Designing an antibody Fv against a DUF167 domain-containing protein

The target is a DUF167 domain-containing protein from Thermoflavifilum.

Target sequence: MQTTLTIHVHAPARQARYRWLDTSTLKMHVCAPREKGKANEQLIADLASHLHLNKQDIQMVSGHTSTLKRVILPLSLEEIHQRMP

Starting Fv, with each chain numbered sequentially: VH: QVQLQQSGAELARPGASVKLSCKATGYSFIYYDIQWVKQRPGQGMEWIGAISPLIDKIRYTQKFKGKATLTADKSSSTAFMQLRSLASEDSAVYYCARGPPGDSALAMAYWGQGTTLTVSS VL: QAVVTQESALTTSPGETVTLTCRSSTGAVGDDHLANWVQEKPDHLFTGLIGGTSNRAPGVPARFSGSLIGDKAALTITGAQTEDEAIYFCALWYESLSVFGGGTKLTVL

Folding the sequences together gives this model.
């Protein structure tokens, strides 16, 4: 029961927020600076908070140095949308 | 496996409207976008727009706003595109497409067979 | 509006390596453009090959690979086969919308 999401990251943002661009693609605004690693850490933290997951449950599988990320989540797509409407 | 079955060829007069369909099978319809593409003979491909049935989100390329209307019927797993105010430049083959489950980066992996629209006076 | 540009035609031979490119009028192509490569064979048979720059669709032969080369997206066919003779379209994503290139006709002699 795993889902891969595509995430467009805007960093730094004044306020954390998200919106769905399509059923499996998120635009996420994170407050951390774009310095290497800091925006990625904040993105993982924000996802974990929204989805009620541990940070270790979220795998970033591509895009570590790009504004476009792909992450694997231990949730169905339906569960993700229930927790992140 | 994933299949997108499109409706049959259409012949229409200028000024009319037509509604094209794309029946999806082999996957859970509401969790995946359906994209629409126009191809005229001897010309390139034009991306028209997409519909995300789960979240009721629809997007159009600016050229097709007001020309195309995308809808989806979740109970029949069918996406529709209505084209209004038909003119000769609307004569084309129209395709629906989508990607594999759980990977939005592969948004155009699977294609329907196309529907030919001919607008003649 | 962005314009996406591809070579109009390329010729290769069986067993050779050929690279098709995809350029954006807005600047360098990056991973955020989610480059998609689509194959059109005779009788309007469309098959998605690559998406997200480098991810092969299920069932696509390993000889097809996608990458970024310089400021362009690229589709490389390593060891081209006669059945690869087709038209290849790239599509680039610009946030919420996609734009197709004009297509490259690949001839395999």
């Amino acid at each position: 029961m795993q889902t891969t999401l595509t995430i467009h990251v805007h960093a730094p943002a004044r306020q954390a927020r998200y919106r769905w661009l399509d059923t499996s693609t998120l635009k996420m605004h994170v407050c951390a600076p774009r310095e290497k690693g800091k925006a990625n850490e904040q993105l993982i933290a924000d996802l974990a908070s929204h989805l009620h997951l541990n940070k270790q449950d979220i795998q970033m599988v591509s895009g570590h140095t790009s504004t476009l990320k792909r992450v694997i989540l231990p949730l169905s797509l339906e569960e993700i949308h229930q927790r992140m409407p | 496996q994933v299949q997108l079955q499109q409706s049959g060829a259409e012949l229409a007069r200028p000024g009319a409207s037509v509604k094209l369909s794309c029946k999806a099978t082999g996957y859970s319809f509401i969790y995946y976008d359906i994209q629409w593409v126009k191809q005229r003979p001897g010309q390139g491909m034009e991306w028209i727009g997409a519909i995300s049935p789960l979240i009721d989100k629809i997007r159009y390329t600016q050229k097709f706003k007001g020309k195309a209307t995308l809808t989806a019927d979740k109970s029949s797993s069918t996406a529709f595109m209505q084209l209004r105010s038909l003119a000769s430049e609307d004569s084309a083959v129209y395709y629906c497409a989508r990607g594999p489950p759980g990977d939005s980066a592969l948004a155009m992996a699977y294609w329907g067979q196309g529907t030919t629209l001919t607008v003649s006076s | 509006q962005a314009v996406v540009t591809q070579e109009s035609a390329l010729t290769t031979s069986p067993g050779e390596t050929v690279t098709l490119t995809c350029r954006s009028s807005t600047g360098a192509v990056g991973d955020d453009h989610l480059a998609n490569w689509v194959q059109e064979k005779p009788d309007h048979l469309f098959t998605g090959l690559i998406g997200g720059t480098s991810n092969r669709a299920p069932g696509v032969p390993a000889r097809f690979s996608g990458s970024l080369i310089g400021d362009k997206a690229a589709l490389t066919i390593t060891g081209a086969q006669t059945e690869d003779e087709a038209i290849y379209f790239c599509a680039l994503w610009y946030e919420s919308l996609s734009v197709f290139g004009g297509g490259t006709k690949l001839t395999v002699l």

Every structure and outcome described here comes from prediction, and none from measurement.

The first design makes three replacements in the starting Fv, heavy Y32I + S52I + R59F. The predicted consequence is greatly weakened binding. The original residues only graze the target: heavy Tyr32 at target Thr23, heavy Ser52 at target Asp22 and Thr23, and heavy Arg59 at target Leu21 and Asp22. The variant cannot be placed reliably, so there are no new contacts to read. Nonpolar side chains may be poor neighbors for this largely polar patch, but we cannot blame any one of them. The starting Fv remains the incumbent, the best design so far and the basis for the next.

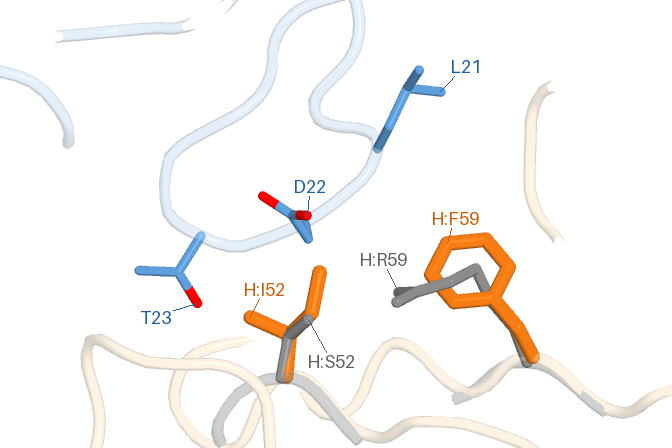
Heavy S52I + R59F is laid onto the earlier pose beside target Leu21, Asp22 and Thr23, with old side chains gray, new ones orange and target residues blue. The close-ups each come from a single predicted structure, whose polar contacts are dashed; the text follows the consensus of the predictions, so the two can differ.

Next, compare light W93R with the incumbent: its modelled binding is stronger. Light Trp93, in CDR-L3, makes only glancing contact with target His8, whereas the arginine forms a salt bridge with target Asp22. A long, positive side chain suits a carboxylate partner, and this pairing probably explains the gain. The replacement is carried forward.

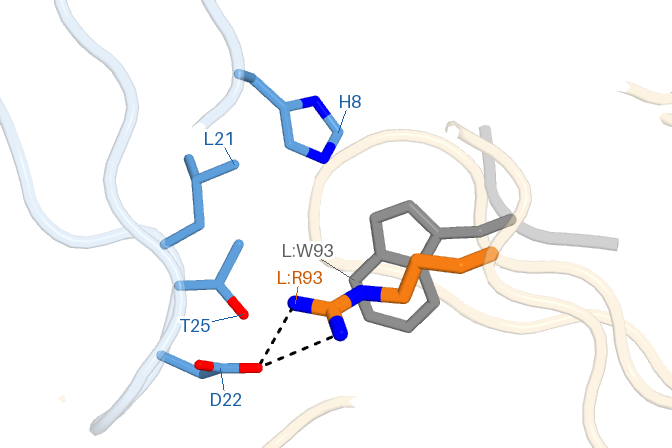
Light W93R is shown with target His8, Leu21, Asp22 and Thr25.

Under heavy L54V + P101E, binding is predicted to be better. Heavy Leu54 lies against target Thr23 and His81, and the shorter valine keeps only the histidine contact. Heavy Pro101 has no consistent partner, and the glutamate just brushes target Met1. The clearer gains are in CDR-H1: heavy Tyr31 now meets target His81, heavy Tyr32 meets target Leu77, and heavy Asp33 adds a backbone hydrogen bond to target Thr23. That loop may be seating more closely, though we cannot tell which replacement allows it. Both join the incumbent.

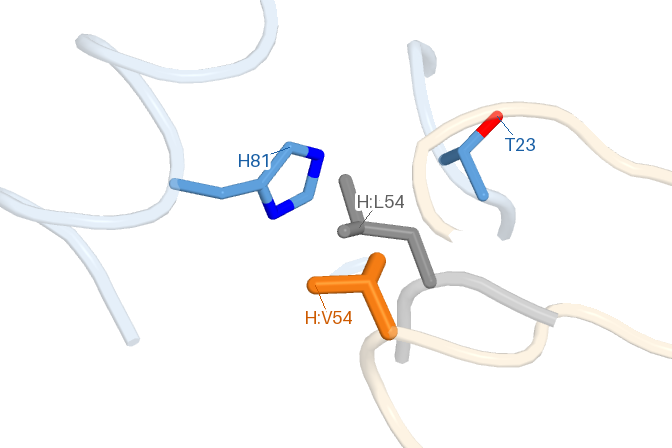
Heavy L54V is shown with target Thr23 and His81.

Heavy D33G has an unfavorable effect on computed binding. Heavy Asp33 sits near the like charge of target Asp22, which might look like a liability. Yet it also rests against that residue and target Thr23, hydrogen bonding to the threonine's side chain and backbone. Glycine retains only a faint contact with the threonine. The bonds appear to be worth more than any relief from repulsion, and the aspartate stays.

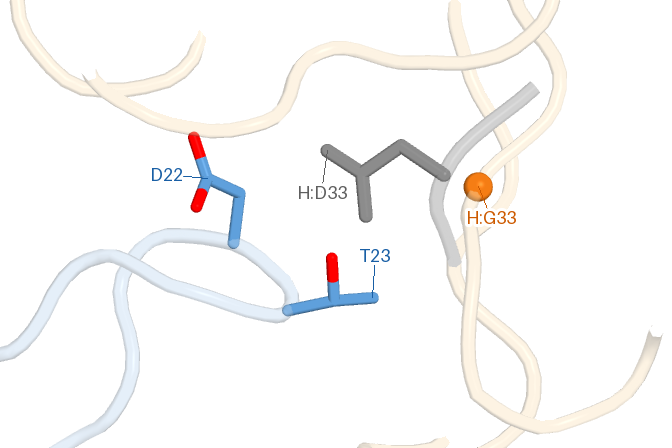
Heavy D33G is shown with target Asp22 and Thr23.

The expected consequence of heavy Y31N is weakened binding. Heavy Tyr31 spreads across Leu77, Glu78 and His81 on a target helix, while its backbone hydrogen bonds to target Thr23. Asparagine keeps only the leucine contact. Elsewhere, heavy Tyr32 leaves target Leu77, heavy Asp33 loses its backbone bond to target Thr23, and heavy Ile55 trades target Trp20 for His81. Light Ser96 picks up target Leu21, apparently without making up the difference. A broad aromatic ring seems to cover this helix better than a small amide can, and the incumbent stands.

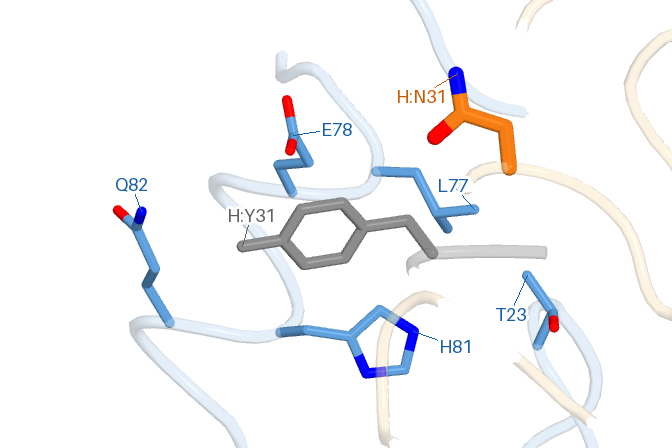
Heavy Y31N is shown with target Thr23, Leu77, Glu78 and His81.

Set against the incumbent, heavy I30G is a weaker binder in the model. Heavy Ile30 scarcely reaches target Thr23, and glycine makes no lasting contact, so the local change explains little. Farther away, heavy Ser104 stops resting on target Ser24. Glycine may loosen CDR-H1 and shift the fit. The isoleucine is kept.

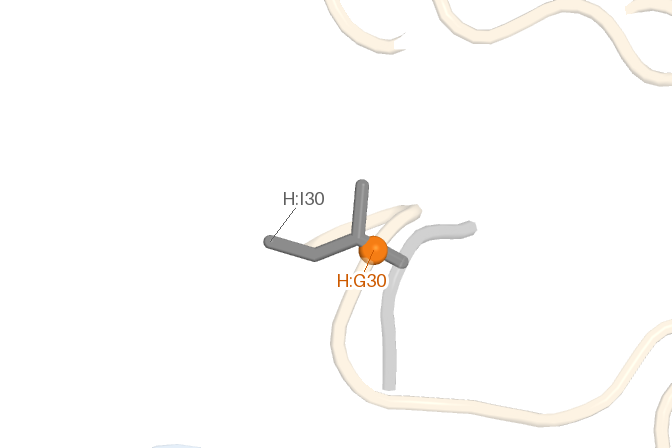
Heavy I30G is shown with no target residue near enough to draw.

Under heavy K57H + heavy S104G + light R93D, predicted binding is far worse. In the incumbent, heavy Lys57 lies near the like charge of target Arg19, heavy Ser104 hydrogen bonds to target Thr6 and Ser24, and light Arg93 pairs with target Asp22. The variant yields no dependable complex. Reversing the charge at light 93 would turn attraction into repulsion, which makes it a reasonable suspect, although the three effects cannot be separated. None of the replacements is retained.

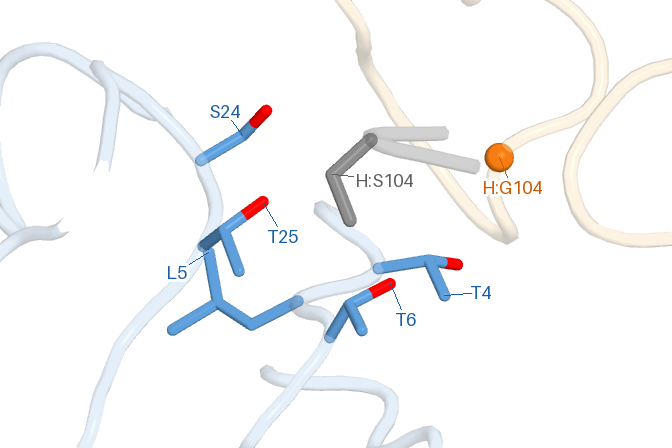
Heavy S104G is laid onto the earlier pose near target Thr4, Thr6, Ser24 and Thr25.

For heavy G102L + heavy S104T + light R93E, the computed effect on binding is strongly unfavorable. Heavy Gly102, in CDR-H3, normally bonds backbone to backbone with Thr4 on a target strand. Leucine might crowd that approach, threonine might disturb the bonds of heavy Ser104, and glutamate again offers an acid to target Asp22. These remain conjectures, because the variant's position on the target is unresolved. The incumbent is unchanged.

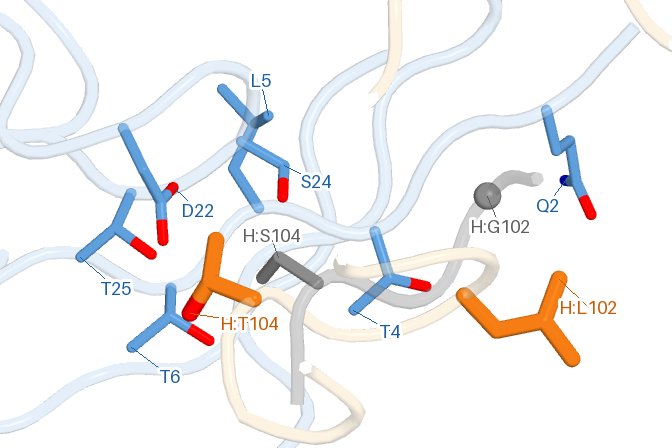
Heavy G102L + S104T is laid onto the earlier pose near target Thr4, Thr6, Asp22 and Ser24.

The modelled consequence of heavy V54N + light D31F is much weaker binding. Heavy Asn54 exchanges the valine's nonpolar contact with target His81 for a hydrogen bond. Light Asp31 skims target Leu68, and phenylalanine does little more, skimming target Leu68 and Arg70. A new hydrogen bond need not repay the cost of taking an amide out of water, and the ring finds little to lean on. Either could contribute, and both are dropped.

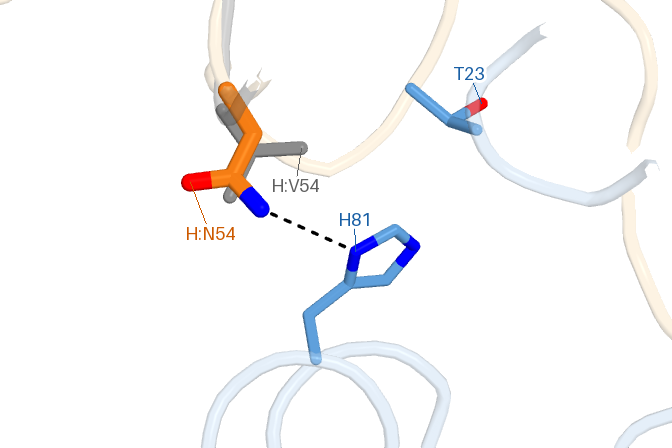
Heavy V54N is shown with target Thr23 and His81.

Compared with the incumbent, heavy Y31H + light R93K is predicted to bind far more weakly. Lysine preserves the salt bridge to target Asp22. Histidine holds target Leu77 and Glu78 but loses target His81, and neither heavy 31 nor heavy Asp33 keeps its backbone bond to target Thr23. Heavy Ser104 no longer lies against target Ser24, although heavy Asp103 gains contact with target Thr4. The losses resemble those of heavy Y31N and suggest that the smaller ring is involved, but lysine may share the responsibility. Tyrosine and arginine stay.

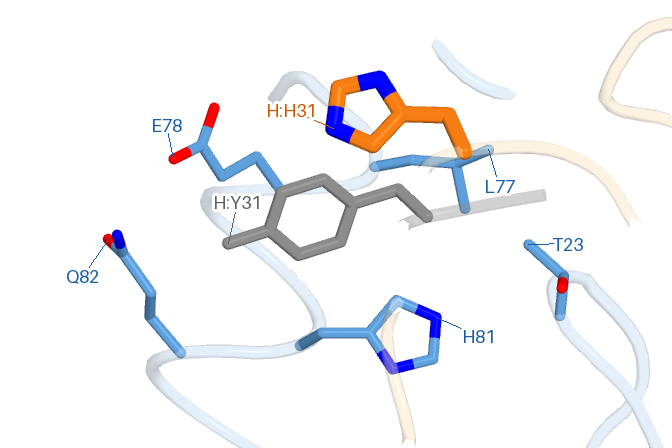
Heavy Y31H is shown with target Thr23, Leu77, Glu78 and His81.

Under heavy G102N + D103N, expected binding is essentially unaffected. Heavy Asn102 gives up the glycine's hydrogen bonds to target Thr4 and merely brushes target Gln2, Thr3 and Thr4. Heavy Asn103 loses the aspartate's salt bridge to target Arg70. The contacts do not explain why these losses cost so little, a reminder that a visible bond can be dispensable. With no gain, the incumbent remains.

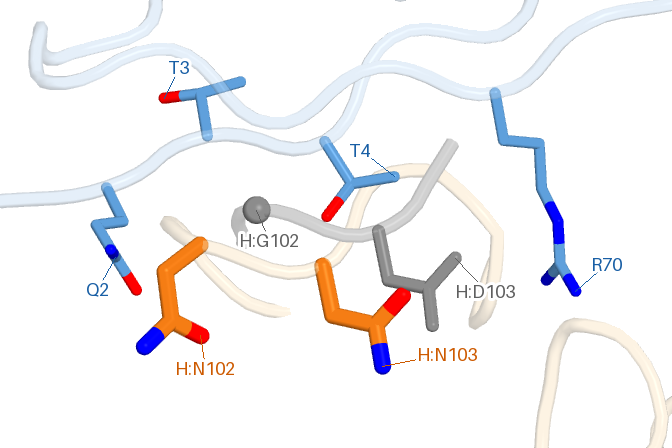
Heavy G102N + D103N is shown with target Gln2, Thr3, Thr4 and Arg70.

Heavy D33N + R59Q has an unfavorable effect on predicted binding. Asparagine removes the like-charge pairing and hydrogen bonds to target Asp22 and Thr23, but it lacks the aspartate's snug fit and backbone bonds. Heavy Gln59 loses the arginine's marginal contact with target Leu21 and Asp22, and heavy Ser104 loses its packing against target Ser24. As with glycine, the fit around target Thr23 may matter more than the charge, though the second replacement clouds the comparison. Neither is adopted.

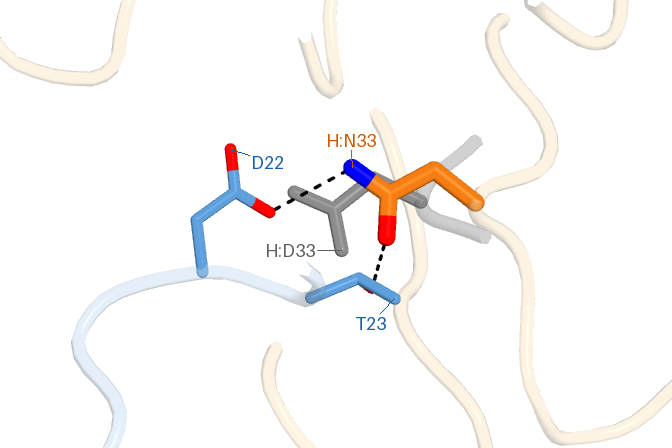
Heavy D33N is shown with target Asp22 and Thr23.

The computed consequence of heavy V54T is weakened binding. Threonine has nearly the shape of valine and still sits against target His81, while the packing of heavy Ser104 on target Ser24 is again lost. Since the only change is a hydroxyl in place of a methyl group, we can infer a preference for a nonpolar surface here, consistent with the earlier asparagine design. Valine stays.

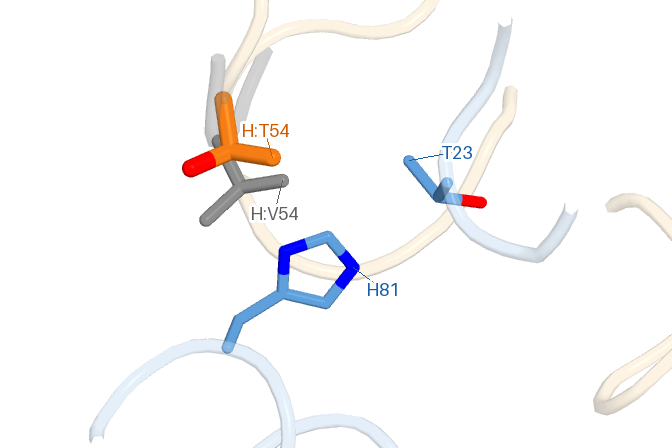
Heavy V54T is shown with target Thr23 and His81.

Against the incumbent, heavy Y32R + heavy V54I + light L34Y comes out weaker in modelled binding. Heavy Arg32 only grazes target Thr23 and Leu77, where tyrosine lies firmly against the leucine. Heavy Ile54 maintains contact with target His81. Light Leu34 touches target Thr6 and Leu68, but tyrosine keeps only the threonine. Heavy Asp33 also loses its backbone bond to target Thr23. Poorer coverage of the two target leucines is a plausible cause, though no replacement is tested alone. All three are discarded.

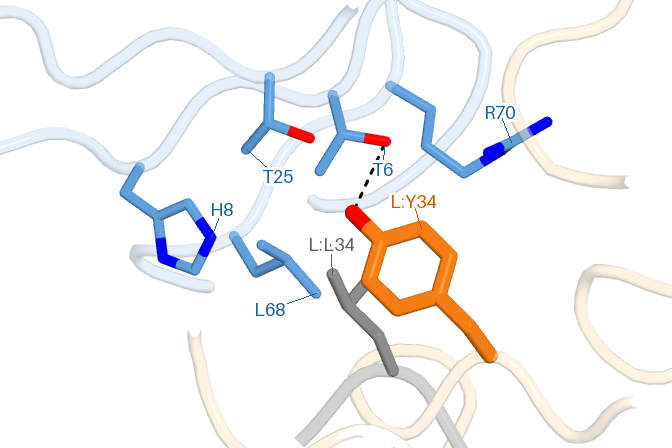
Light L34Y is shown with target Thr6, Leu68 and Arg70.

Under heavy K57N + heavy S104P + light S98N, predicted binding is better. Heavy Asn57 removes the positive charge near target Arg19 and lightly touches target Leu21. Heavy Pro104 gives up the serine's hydrogen bonds and nestles against target Thr3, Ser24 and Leu77. Light 98 has no regular partner before or after. In addition, heavy Asp103 settles against target Thr4, and light Arg93 gains a hydrogen bond to target Thr25. Broader packing, a stiffer CDR-H3 and less repulsion could all help, so the credit belongs to the set, which is kept.

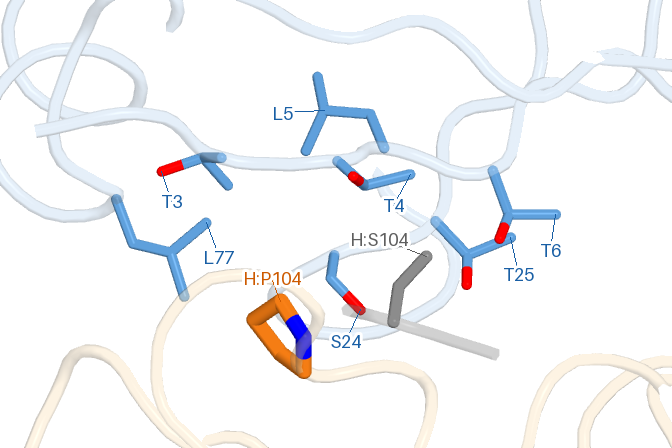
Heavy S104P is shown with target Thr3, Thr6, Ser24 and Leu77.

This design is the best overall, carrying heavy L54V + K57N + P101E + S104P and light W93R + S98N. It is predicted to bind far better than the starting Fv, with moderate confidence in the modelled interface.

Final sequence: VH: QVQLQQSGAELARPGASVKLSCKATGYSFIYYDIQWVKQRPGQGMEWIGAISPVIDNIRYTQKFKGKATLTADKSSSTAFMQLRSLASEDSAVYYCARGPEGDPALAMAYWGQGTTLTVSS VL: QAVVTQESALTTSPGETVTLTCRSSTGAVGDDHLANWVQEKPDHLFTGLIGGTSNRAPGVPARFSGSLIGDKAALTITGAQTEDEAIYFCALRYESLNVFGGGTKLTVL

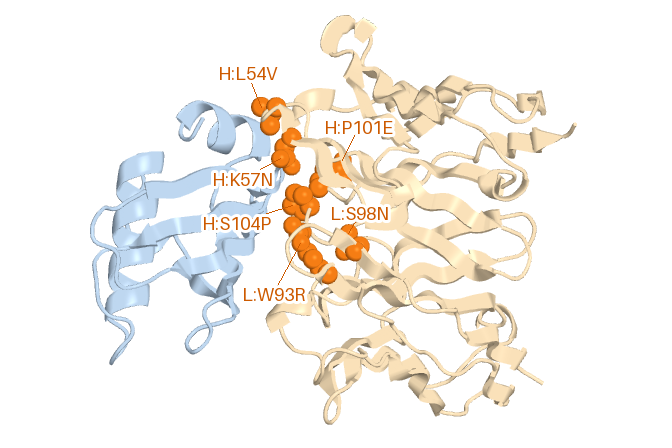
The whole final complex shows the target in pale blue and the binder in pale orange, with side chains that differ from the start as orange spheres.

The predictions favor a binder centered on target Asp22 and Thr23. Arginine at light 93 supplies a salt bridge and is the only improvement shown on its own, while aspartate at heavy 33 supplies close hydrogen bonds. Heavy Ser52 and Ile55 flank target Asp22, and the isoleucine also reaches target Trp20. Along the target helix, the preferred residues are tyrosines at heavy 31 and 32 and a small nonpolar valine at heavy 54. Proline at heavy 104 and a neutral residue at heavy 57 are favored as part of a combination. On the target strands, heavy Gly102 and Asp103 engage target Thr4 and Arg70, though replacing both with asparagine is about neutral where tested, and light Asp32 and Leu34 cover target Leu68 and Arg70.

The predictions argue against smaller side chains at heavy 31, glycine at heavy 30 or 33, and polar residues at heavy 54. From combined replacements only, they also discourage acids at light 93 and making heavy 32, 52 and 59 nonpolar together.